# Designing a nanobody against LytR

The target is the sensory transduction protein LytR from Bacteroides ovatus.

Target sequence: MTTAPKLEQLLEYLGGAVPTPHYRERFLVSRKDEYITIEVQNVCFIHSQQNITRLYLTDGTSATIPYTLDQLEKEMNPASFFRANRQHMIQVRHIKKVSNWFNYKLKVEMNGYPQEEILISREKAATFKKWLDK

Starting nanobody, numbered sequentially rather than by an antibody scheme: DVQLVESGGGLVQPGGSLRLSCAASGDLFGIVAIGWYRQAPGKQRELVATIVYGRRKLYADSVKGRFTISRDNAKNTVYLQMNSLRPEDTAVYYCNALKATDGGSEDDYWGQGTLVTVSS

Structure prediction before any mutation:
């Protein structure tokens, strides 16, 4: 097996316009005294409030990142991540349960975050259920 | 642990300009966002502008195109240039820093605030 750069990377360097179909794999974030990487598989959900975006992790910790949910919607694997609403993006592997909610909405509970209220609108509910059944 | 001192507030006429300064001191490693909030009388505190990880600048919709956030790393100072000021910009402006902790959360640090009054 060769350790040479992948053809895709070389073509990008040379100006060949080959689309790269890979998705974001990790985030670089700050802790008190260090930088760490967060693998996307450990992201339970992503929450944006007043345009400040935070990762909420499977170990109960969180981290601010410099990206919007709109940017992340283009970068995260759509088979794993779903834009639940304006403020939330969720990862399927960490969904604990989905319940009916008032006005034909759905409520999503994420593993380890029972107090976070994540709602799917009536308009998105069918798309969300189809996304889950794969 | 982090101290934030605002300055530059005052009285200005509509259409005028002010520049706010926030001098940061103390243990500044791990600051993930630093910027400005404001609170008008009878209203909740709201984000005005912030710089995330020293690169992404975020603005409230109400101030886009009129306010500019910047920083001087040598002075550990964050600035808010406020142009085309309106009476509705009247508020106490607070500097805020979000700092990462050991436990994987973030603490807010606040300055004392500086008053901006926009009145004819």
């Amino acid at each position: 097996m060769t350790t040479a750069p992948k053809l895709e990377q070389l073509l990008e360097y040379l100006g060949g316009a080959v689309p790269t179909p890979h998705y974001r794999e990790r985030f670089l974030v700050s802790r008190k005294d260090e930088y760490i990487t967060i693998e996307v598989q450990n992201v339970c959900f992503i929450h944006s409030q007043q345009n400040i975006t935070r990762l909420y992790l499977t170990d109960g910790t969180s981290a601010t990142i410099p990206y919007t949910l709109d940017q992340l919607e283009k970068e995260m694997n759509p088979a794993s991540f779903f834009r639940a609403n304006r403020q939330h993006m969720i990862q399927v592997r960490h969904i604990k349960k989905v319940s009916n909610w008032f006005n034909y909405k759905l409520k999503v509970e994420m593993n380890g975050y029972p107090q976070e209220e994540i709602l799917i609108s009536r308009e998105k509910a069918a798309t969300f259920k189809k996304w889950l059944d794969k | 642990d982090v101290q934030l001192v605002e300055s530059g507030g005052g009285l200005v006429q509509p259409g005028g300009s002010l520049r706010l300064s926030c001098a940061a001191s103390g243990d500044l490693f791990g600051i993930v966002a630093i910027g400005w909030y404001r609170q008008a009388p009878g209203k909740q505190r709201e984000l005005v502008a912030t710089i995330v990880y020293g690169r992404r600048k975020l603005y409230a919709d109400s101030v886009k195109g009129r306010f500019t956030i910047s920083r001087d790393n040598a002075k550990n100072t964050v600035y808010l240039q406020m142009n085309s000021l309106r009476p509705e910009d009247t508020a106490v402006y607070y500097c805020n820093a979000l700092k990462a902790t050991d436990g994987g959360s973030e603490d807010d640090y606040w300055g004392q605030g500086t008053l901006v009054t926009v009145s004819s």

All structures and binding outcomes here are computational predictions, and none has been measured.

## 1. E106->Q

Q: Would ordering E106->Q give me a better binder than the starting nanobody?

A: No, it is predicted to be far worse. E106, in the binder's CDR3, forms a salt bridge with target R54 and hydrogen-bonds to the backbone and side chain of target T64. Glutamine has a similar shape but no charge, and the design finds no reliable binding position. The negative charge probably helps anchor the loop, and the starting nanobody remains the current lead.

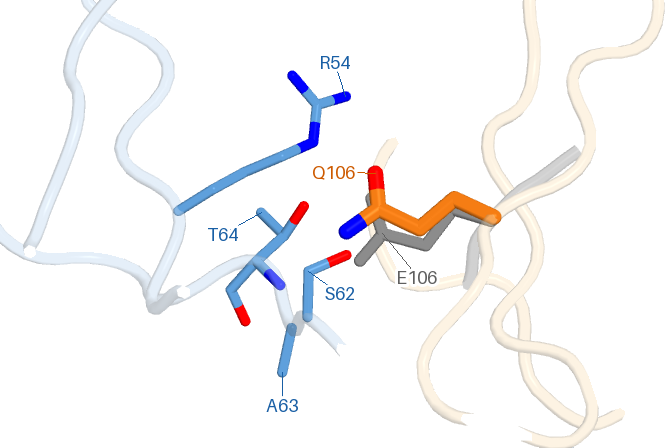
E106->Q laid onto the lead's pose near target R54 and T64, with the old side chain gray, the new one orange and target residues blue. Only one of the repeated predictions is pictured each time, with dashes for its possible hydrogen bonds; some don't hold up in repeat predictions, and the text doesn't count them.

## 2. D102->P

Q: Up, down, or flat: predicted binding after D102->P?

A: Down. The binder's D102, also in CDR3, rests against target K32, close to the like charge of target D33. Proline removes that possible repulsion, yet the modelled complex becomes uncertain. Its rigid ring may restrict the loop in a way that costs more than the charge does.

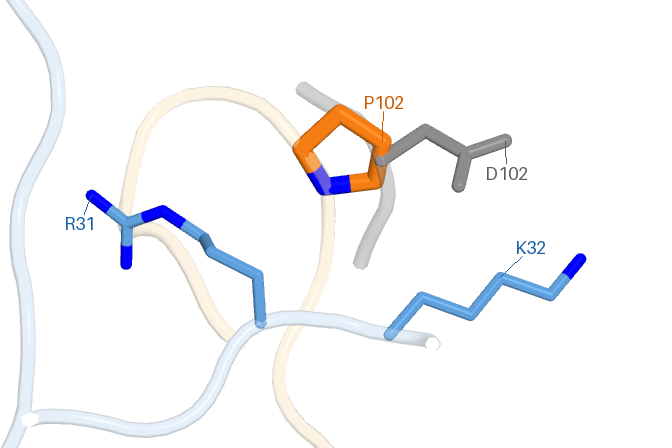
D102->P laid onto the lead's pose, beside target R31 and K32.

## 3. G104->D

Q: How would G104->D change the interaction with the target?

A: It is expected to weaken it greatly. G104 in CDR3 makes a backbone-to-backbone hydrogen bond with S62 on a target strand, while the aspartate design cannot be placed with confidence. Having no side chain may be what lets glycine bring the loop so close to the strand.

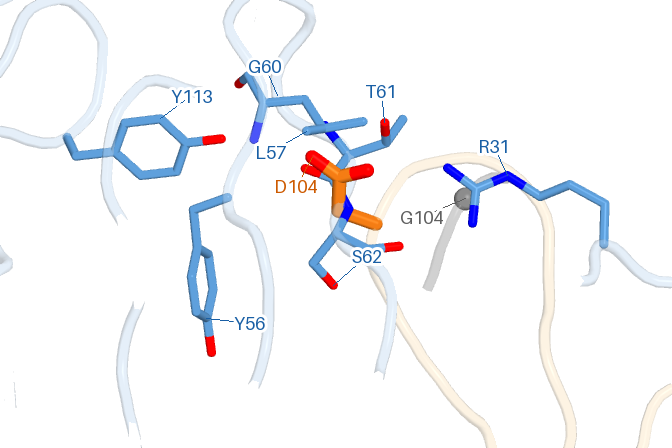
G104->D laid onto the lead's pose, with target residues including R31, T61 and S62.

## 4. Y53->L

Q: Would Y53->L give me a better binder than I have now?

A: No, the prediction is a worse binder. Y53 in CDR2 hydrogen-bonds to the backbone of target S30 and T64 and lies against target T64, I65 and P66. Leucine is hydrophobic but has neither the ring nor the hydroxyl, which may be why no dependable binding arrangement emerges.

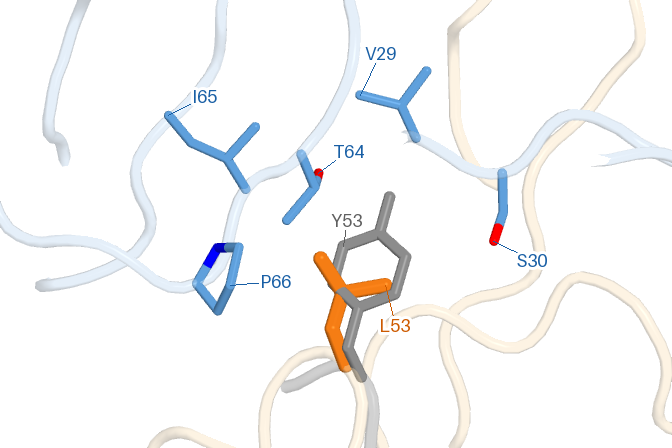
Y53->L near target S30, T64, I65 and P66.

## 5. Y53->W

Q: Does predicted binding go up, go down or stay flat after Y53->W?

A: It goes down. Tryptophan keeps an aromatic ring at this CDR2 position, but how the design sits on the target is unclear. Aromatic character alone seems insufficient: the larger side chain probably cannot reproduce tyrosine's hydrogen bonds to the target backbone.

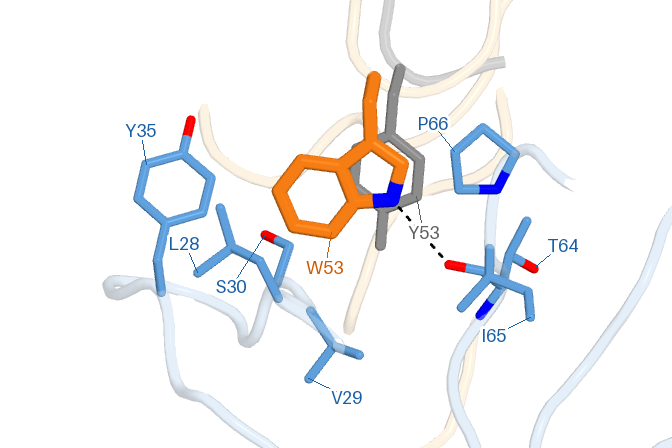
Y53->W with target residues including S30, Y35, T64 and P66.

## 6. V32->A

Q: What would V32->A do to the interaction?

A: It is predicted to weaken it sharply. The binder's V32, in CDR1, presses against target T64. Alanine is smaller by two methyl groups, and the design has no well-defined fit. Valine's bulk likely fills space that alanine leaves empty.

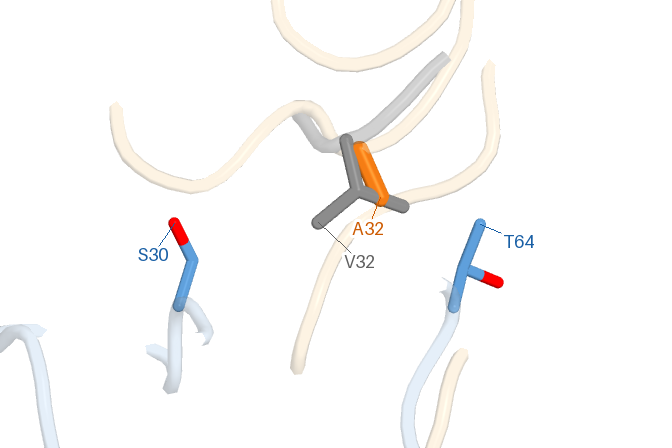
V32->A laid onto the lead's pose, near target S30 and T64.

## 7. Y53->V

Q: Would ordering Y53->V improve on the current lead?

A: No, it is modelled as a far worse binder, with no trustworthy placement on the target. Valine's short side chain cannot make tyrosine's hydrogen bonds and probably falls short of target I65 and P66 too. With the leucine and tryptophan results, this suggests that both reach and a well-placed hydroxyl matter here.

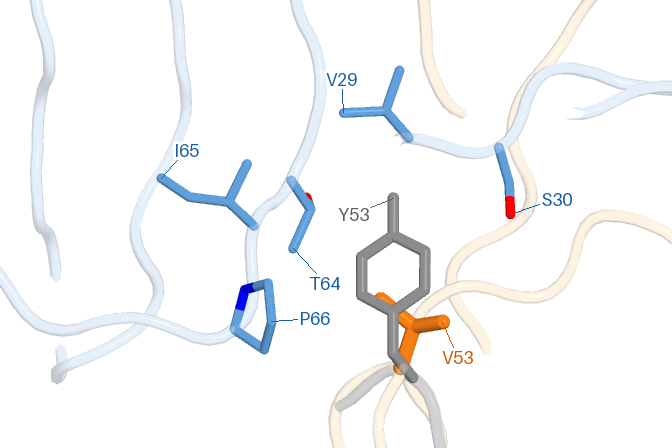
Y53->V laid onto the lead's pose, near target S30, T64, I65 and P66.

## 8. A100->S

Q: Up, down, or flat: computed binding after A100->S?

A: Up. A100 in CDR3 simply leans on target R31, whereas serine sits against target S30 and hydrogen-bonds to it and to the backbone of target K32. A small hydroxyl seems well matched to these polar partners.

Elsewhere, binder G30 gains a backbone-to-backbone hydrogen bond with target K32, binder L47 gains a backbone hydrogen bond to target Q50, and binder F29 loses its contact with target K32. This design becomes the current lead, so S100 is carried forward.

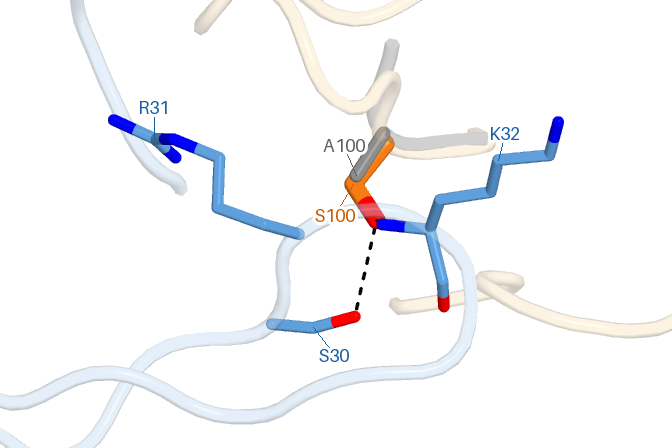
A100->S beside target S30, R31 and K32.

## 9. R55->I

Q: How would R55->I affect the interaction with the target?

A: By the prediction, it likely wouldn't change it. R55 in CDR2 hydrogen-bonds to target Y67, while isoleucine makes no consistent contact with the target. That bond apparently contributes little, perhaps because water can satisfy both partners just as well. The current lead keeps R55.

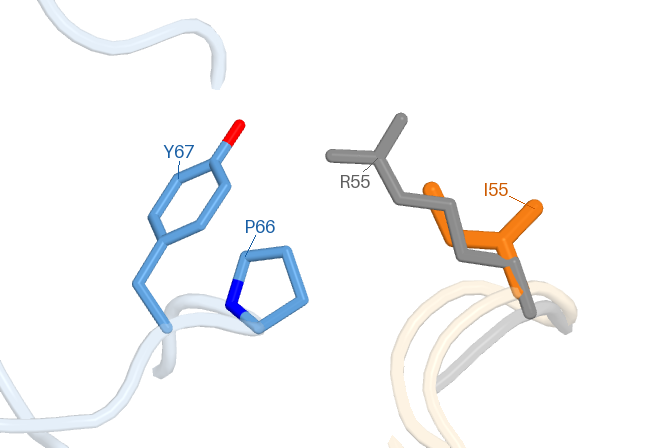
R55->I near target P66 and Y67.

## 10. D102->P

Q: With S100 in place, would D102->P give me a better binder?

A: No, a far worse one is predicted. Binder D102 still rests on target K32, although its charge is no longer close to target D33, and proline again leaves the binding position unresolved. There may now be less repulsion to relieve, and a stiffened loop could disturb the hydrogen bonds of the binder's nearby S100.

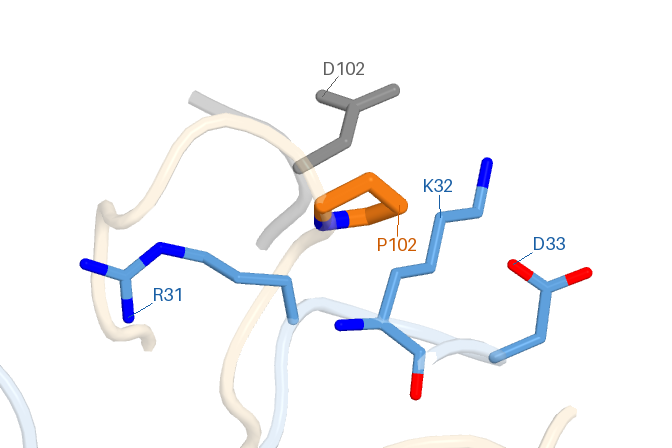
D102->P laid onto the lead's pose, beside target R31, K32 and D33.

## 11. V52->I

Q: Is predicted binding up, down or flat after V52->I?

A: Up. At this CDR2 position, valine and isoleucine both contact target P66, and the extra carbon plausibly fits the proline ring more snugly. Binder R56 also gains a hydrogen bond to the backbone of target N51, while binder L47 loses its bond to target Q50. The design becomes the current lead, carrying A100->S + V52->I.

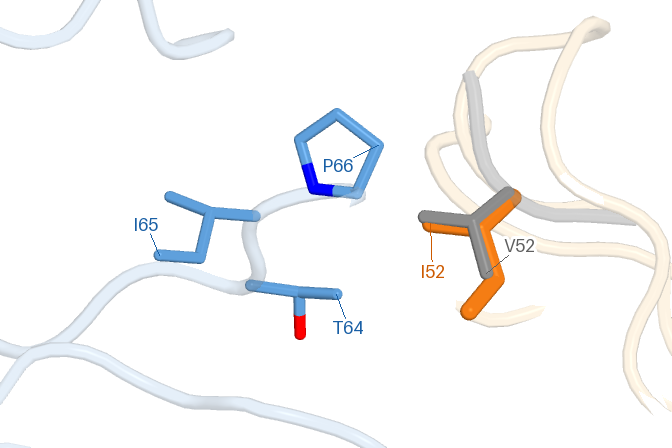
V52->I near target T64, I65 and P66.

## 12. V32->N

Q: How would V32->N change the interaction?

A: It is expected to weaken it severely. Asparagine puts a polar amide where the binder's valine meets target T64, and no convincing complex results. Since alanine also fares badly, the position appears to need both valine's bulk and its nonpolar surface.

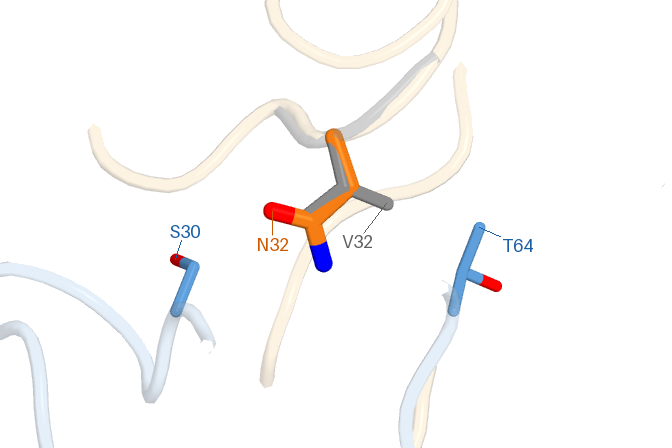
V32->N laid onto the lead's pose, near target S30 and T64.

## 13. E106->M

Q: Would ordering E106->M get me a better binder than the current lead?

A: No, it is computed to be far worse. Binder E106 holds its salt bridge to target R54 and its hydrogen bonds to target T64, and lies along target A63 and T64. Methionine offers length for packing but no charge, and its design cannot be reliably positioned. As with glutamine, the missing carboxylate is the likely cause.

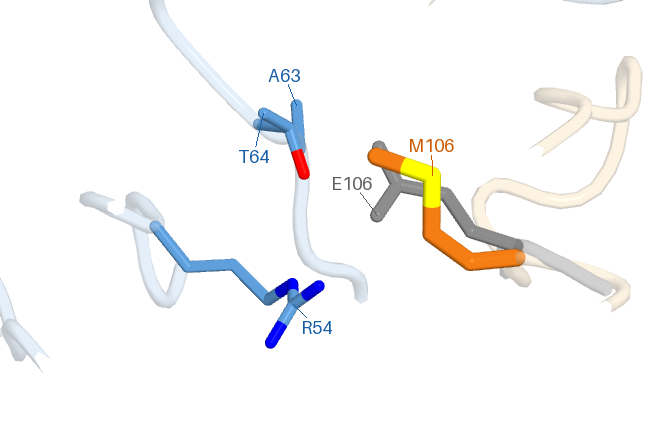
E106->M laid onto the lead's pose, near target R54, A63 and T64.

## 14. G30->N

Q: Up, down, or flat: modelled binding after G30->N?

A: Down, by a wide margin. G30 in CDR1 shares a backbone hydrogen bond with target K32, and with asparagine the arrangement of the complex is in doubt. A side chain here may crowd the target loop or disfavor the backbone shape that the bond needs.

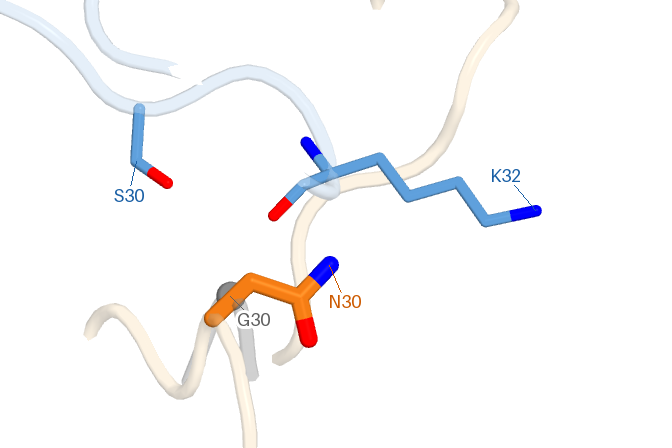
G30->N beside target S30 and K32.

## 15. L98->Y

Q: What would L98->Y do to the interaction with the target?

A: It is predicted to weaken it greatly. L98 in CDR3 only grazes target R54 and T64, so lost contacts do not explain the result, and the tyrosine design gives no firm structure to interpret. One possibility is that the larger ring crowds the site where binder E106 engages those same residues.

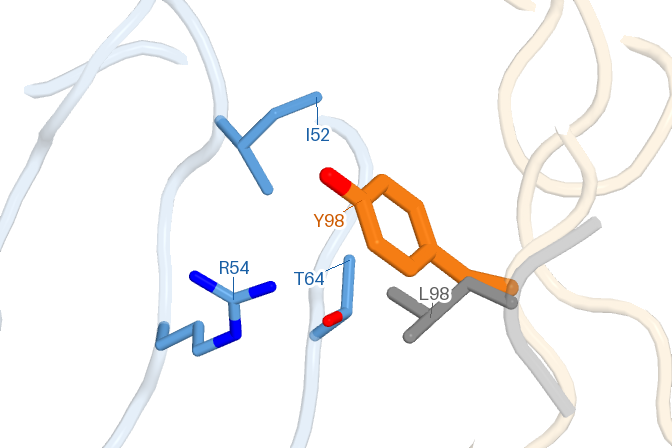
L98->Y near target I52, R54 and T64.

## 16. R56->Y

Q: Would R56->Y give me a better binder than I have now?

A: No, the prediction is a much worse binder. R56 in CDR2 lies against target P66 and hydrogen-bonds to the backbone of target N51, whereas the tyrosine design has no clear binding mode. Arginine's flexible stem and polar tip probably serve both roles in a way that a rigid ring cannot.

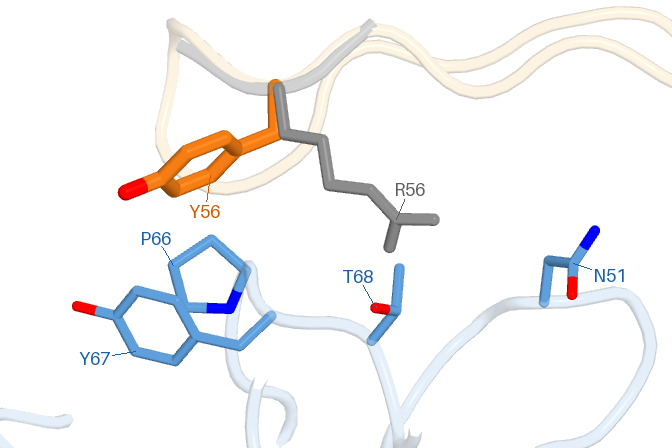
R56->Y laid onto the lead's pose, near target N51, P66, Y67 and T68.

## 17. L58->V

Q: Does predicted binding rise, fall or stay flat after L58->V?

A: It rises. Both leucine and valine at this CDR2 position touch target N51, so the contact changes lie elsewhere. Binder I52 now meets the target's own I52, and binder R56 adds a hydrogen bond to target N51, while binder Y53 gives up its packing against target T64 and I65. The shorter side chain may let CDR2 settle closer around target N51. This design becomes the current lead.

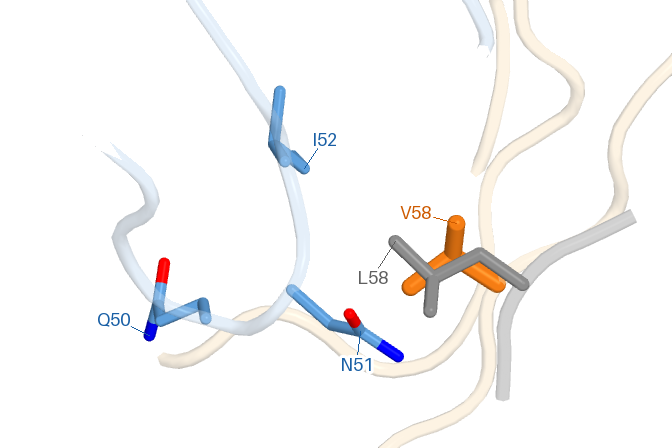
L58->V beside target Q50, N51 and I52.

## What the predictions favor against LytR

The best design overall carries V52->I + L58->V + A100->S. It is predicted to bind far better than the starting nanobody, and its interface is modelled with confidence.

Final sequence: DVQLVESGGGLVQPGGSLRLSCAASGDLFGIVAIGWYRQAPGKQRELVATIIYGRRKVYADSVKGRFTISRDNAKNTVYLQMNSLRPEDTAVYYCNALKSTDGGSEDDYWGQGTLVTVSS

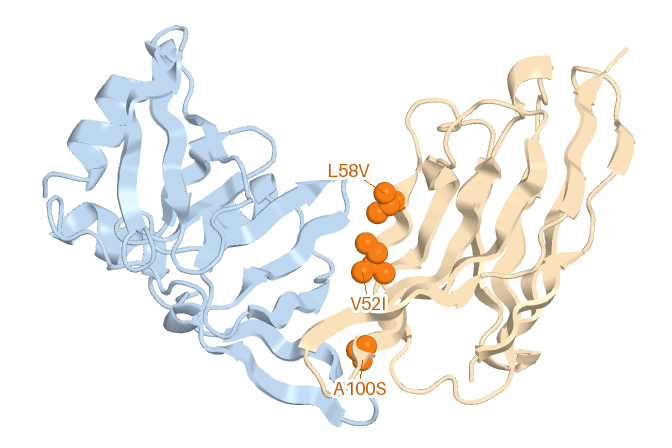
The whole final complex, with the target pale blue, the binder pale orange and the side chains that differ from the start as orange spheres.

In the binder's CDR3, the predictions favor glutamate at 106 to pair with target R54 and hydrogen-bond to target T64. They also favor a small hydroxyl at 100, where serine bonds to target S30 and the backbone of target K32.

In CDR2, they favor tyrosine at 53 for its bonds to the target backbone, and arginine at 56 to span target N51 and P66. Nearby hydrophobic residues reward fine adjustments of size, with isoleucine preferred at binder position 52 and valine at 58. Position 55 accepts isoleucine with little predicted effect. In CDR1, valine at 32 suits the contact with target T64 better than the smaller or polar alternatives tried.

The predictions argue against removing the charge of binder E106, putting proline at 102 or enlarging L98 to tyrosine. They also favor keeping glycine at binder positions 30 and 104, where the two proteins meet backbone to backbone.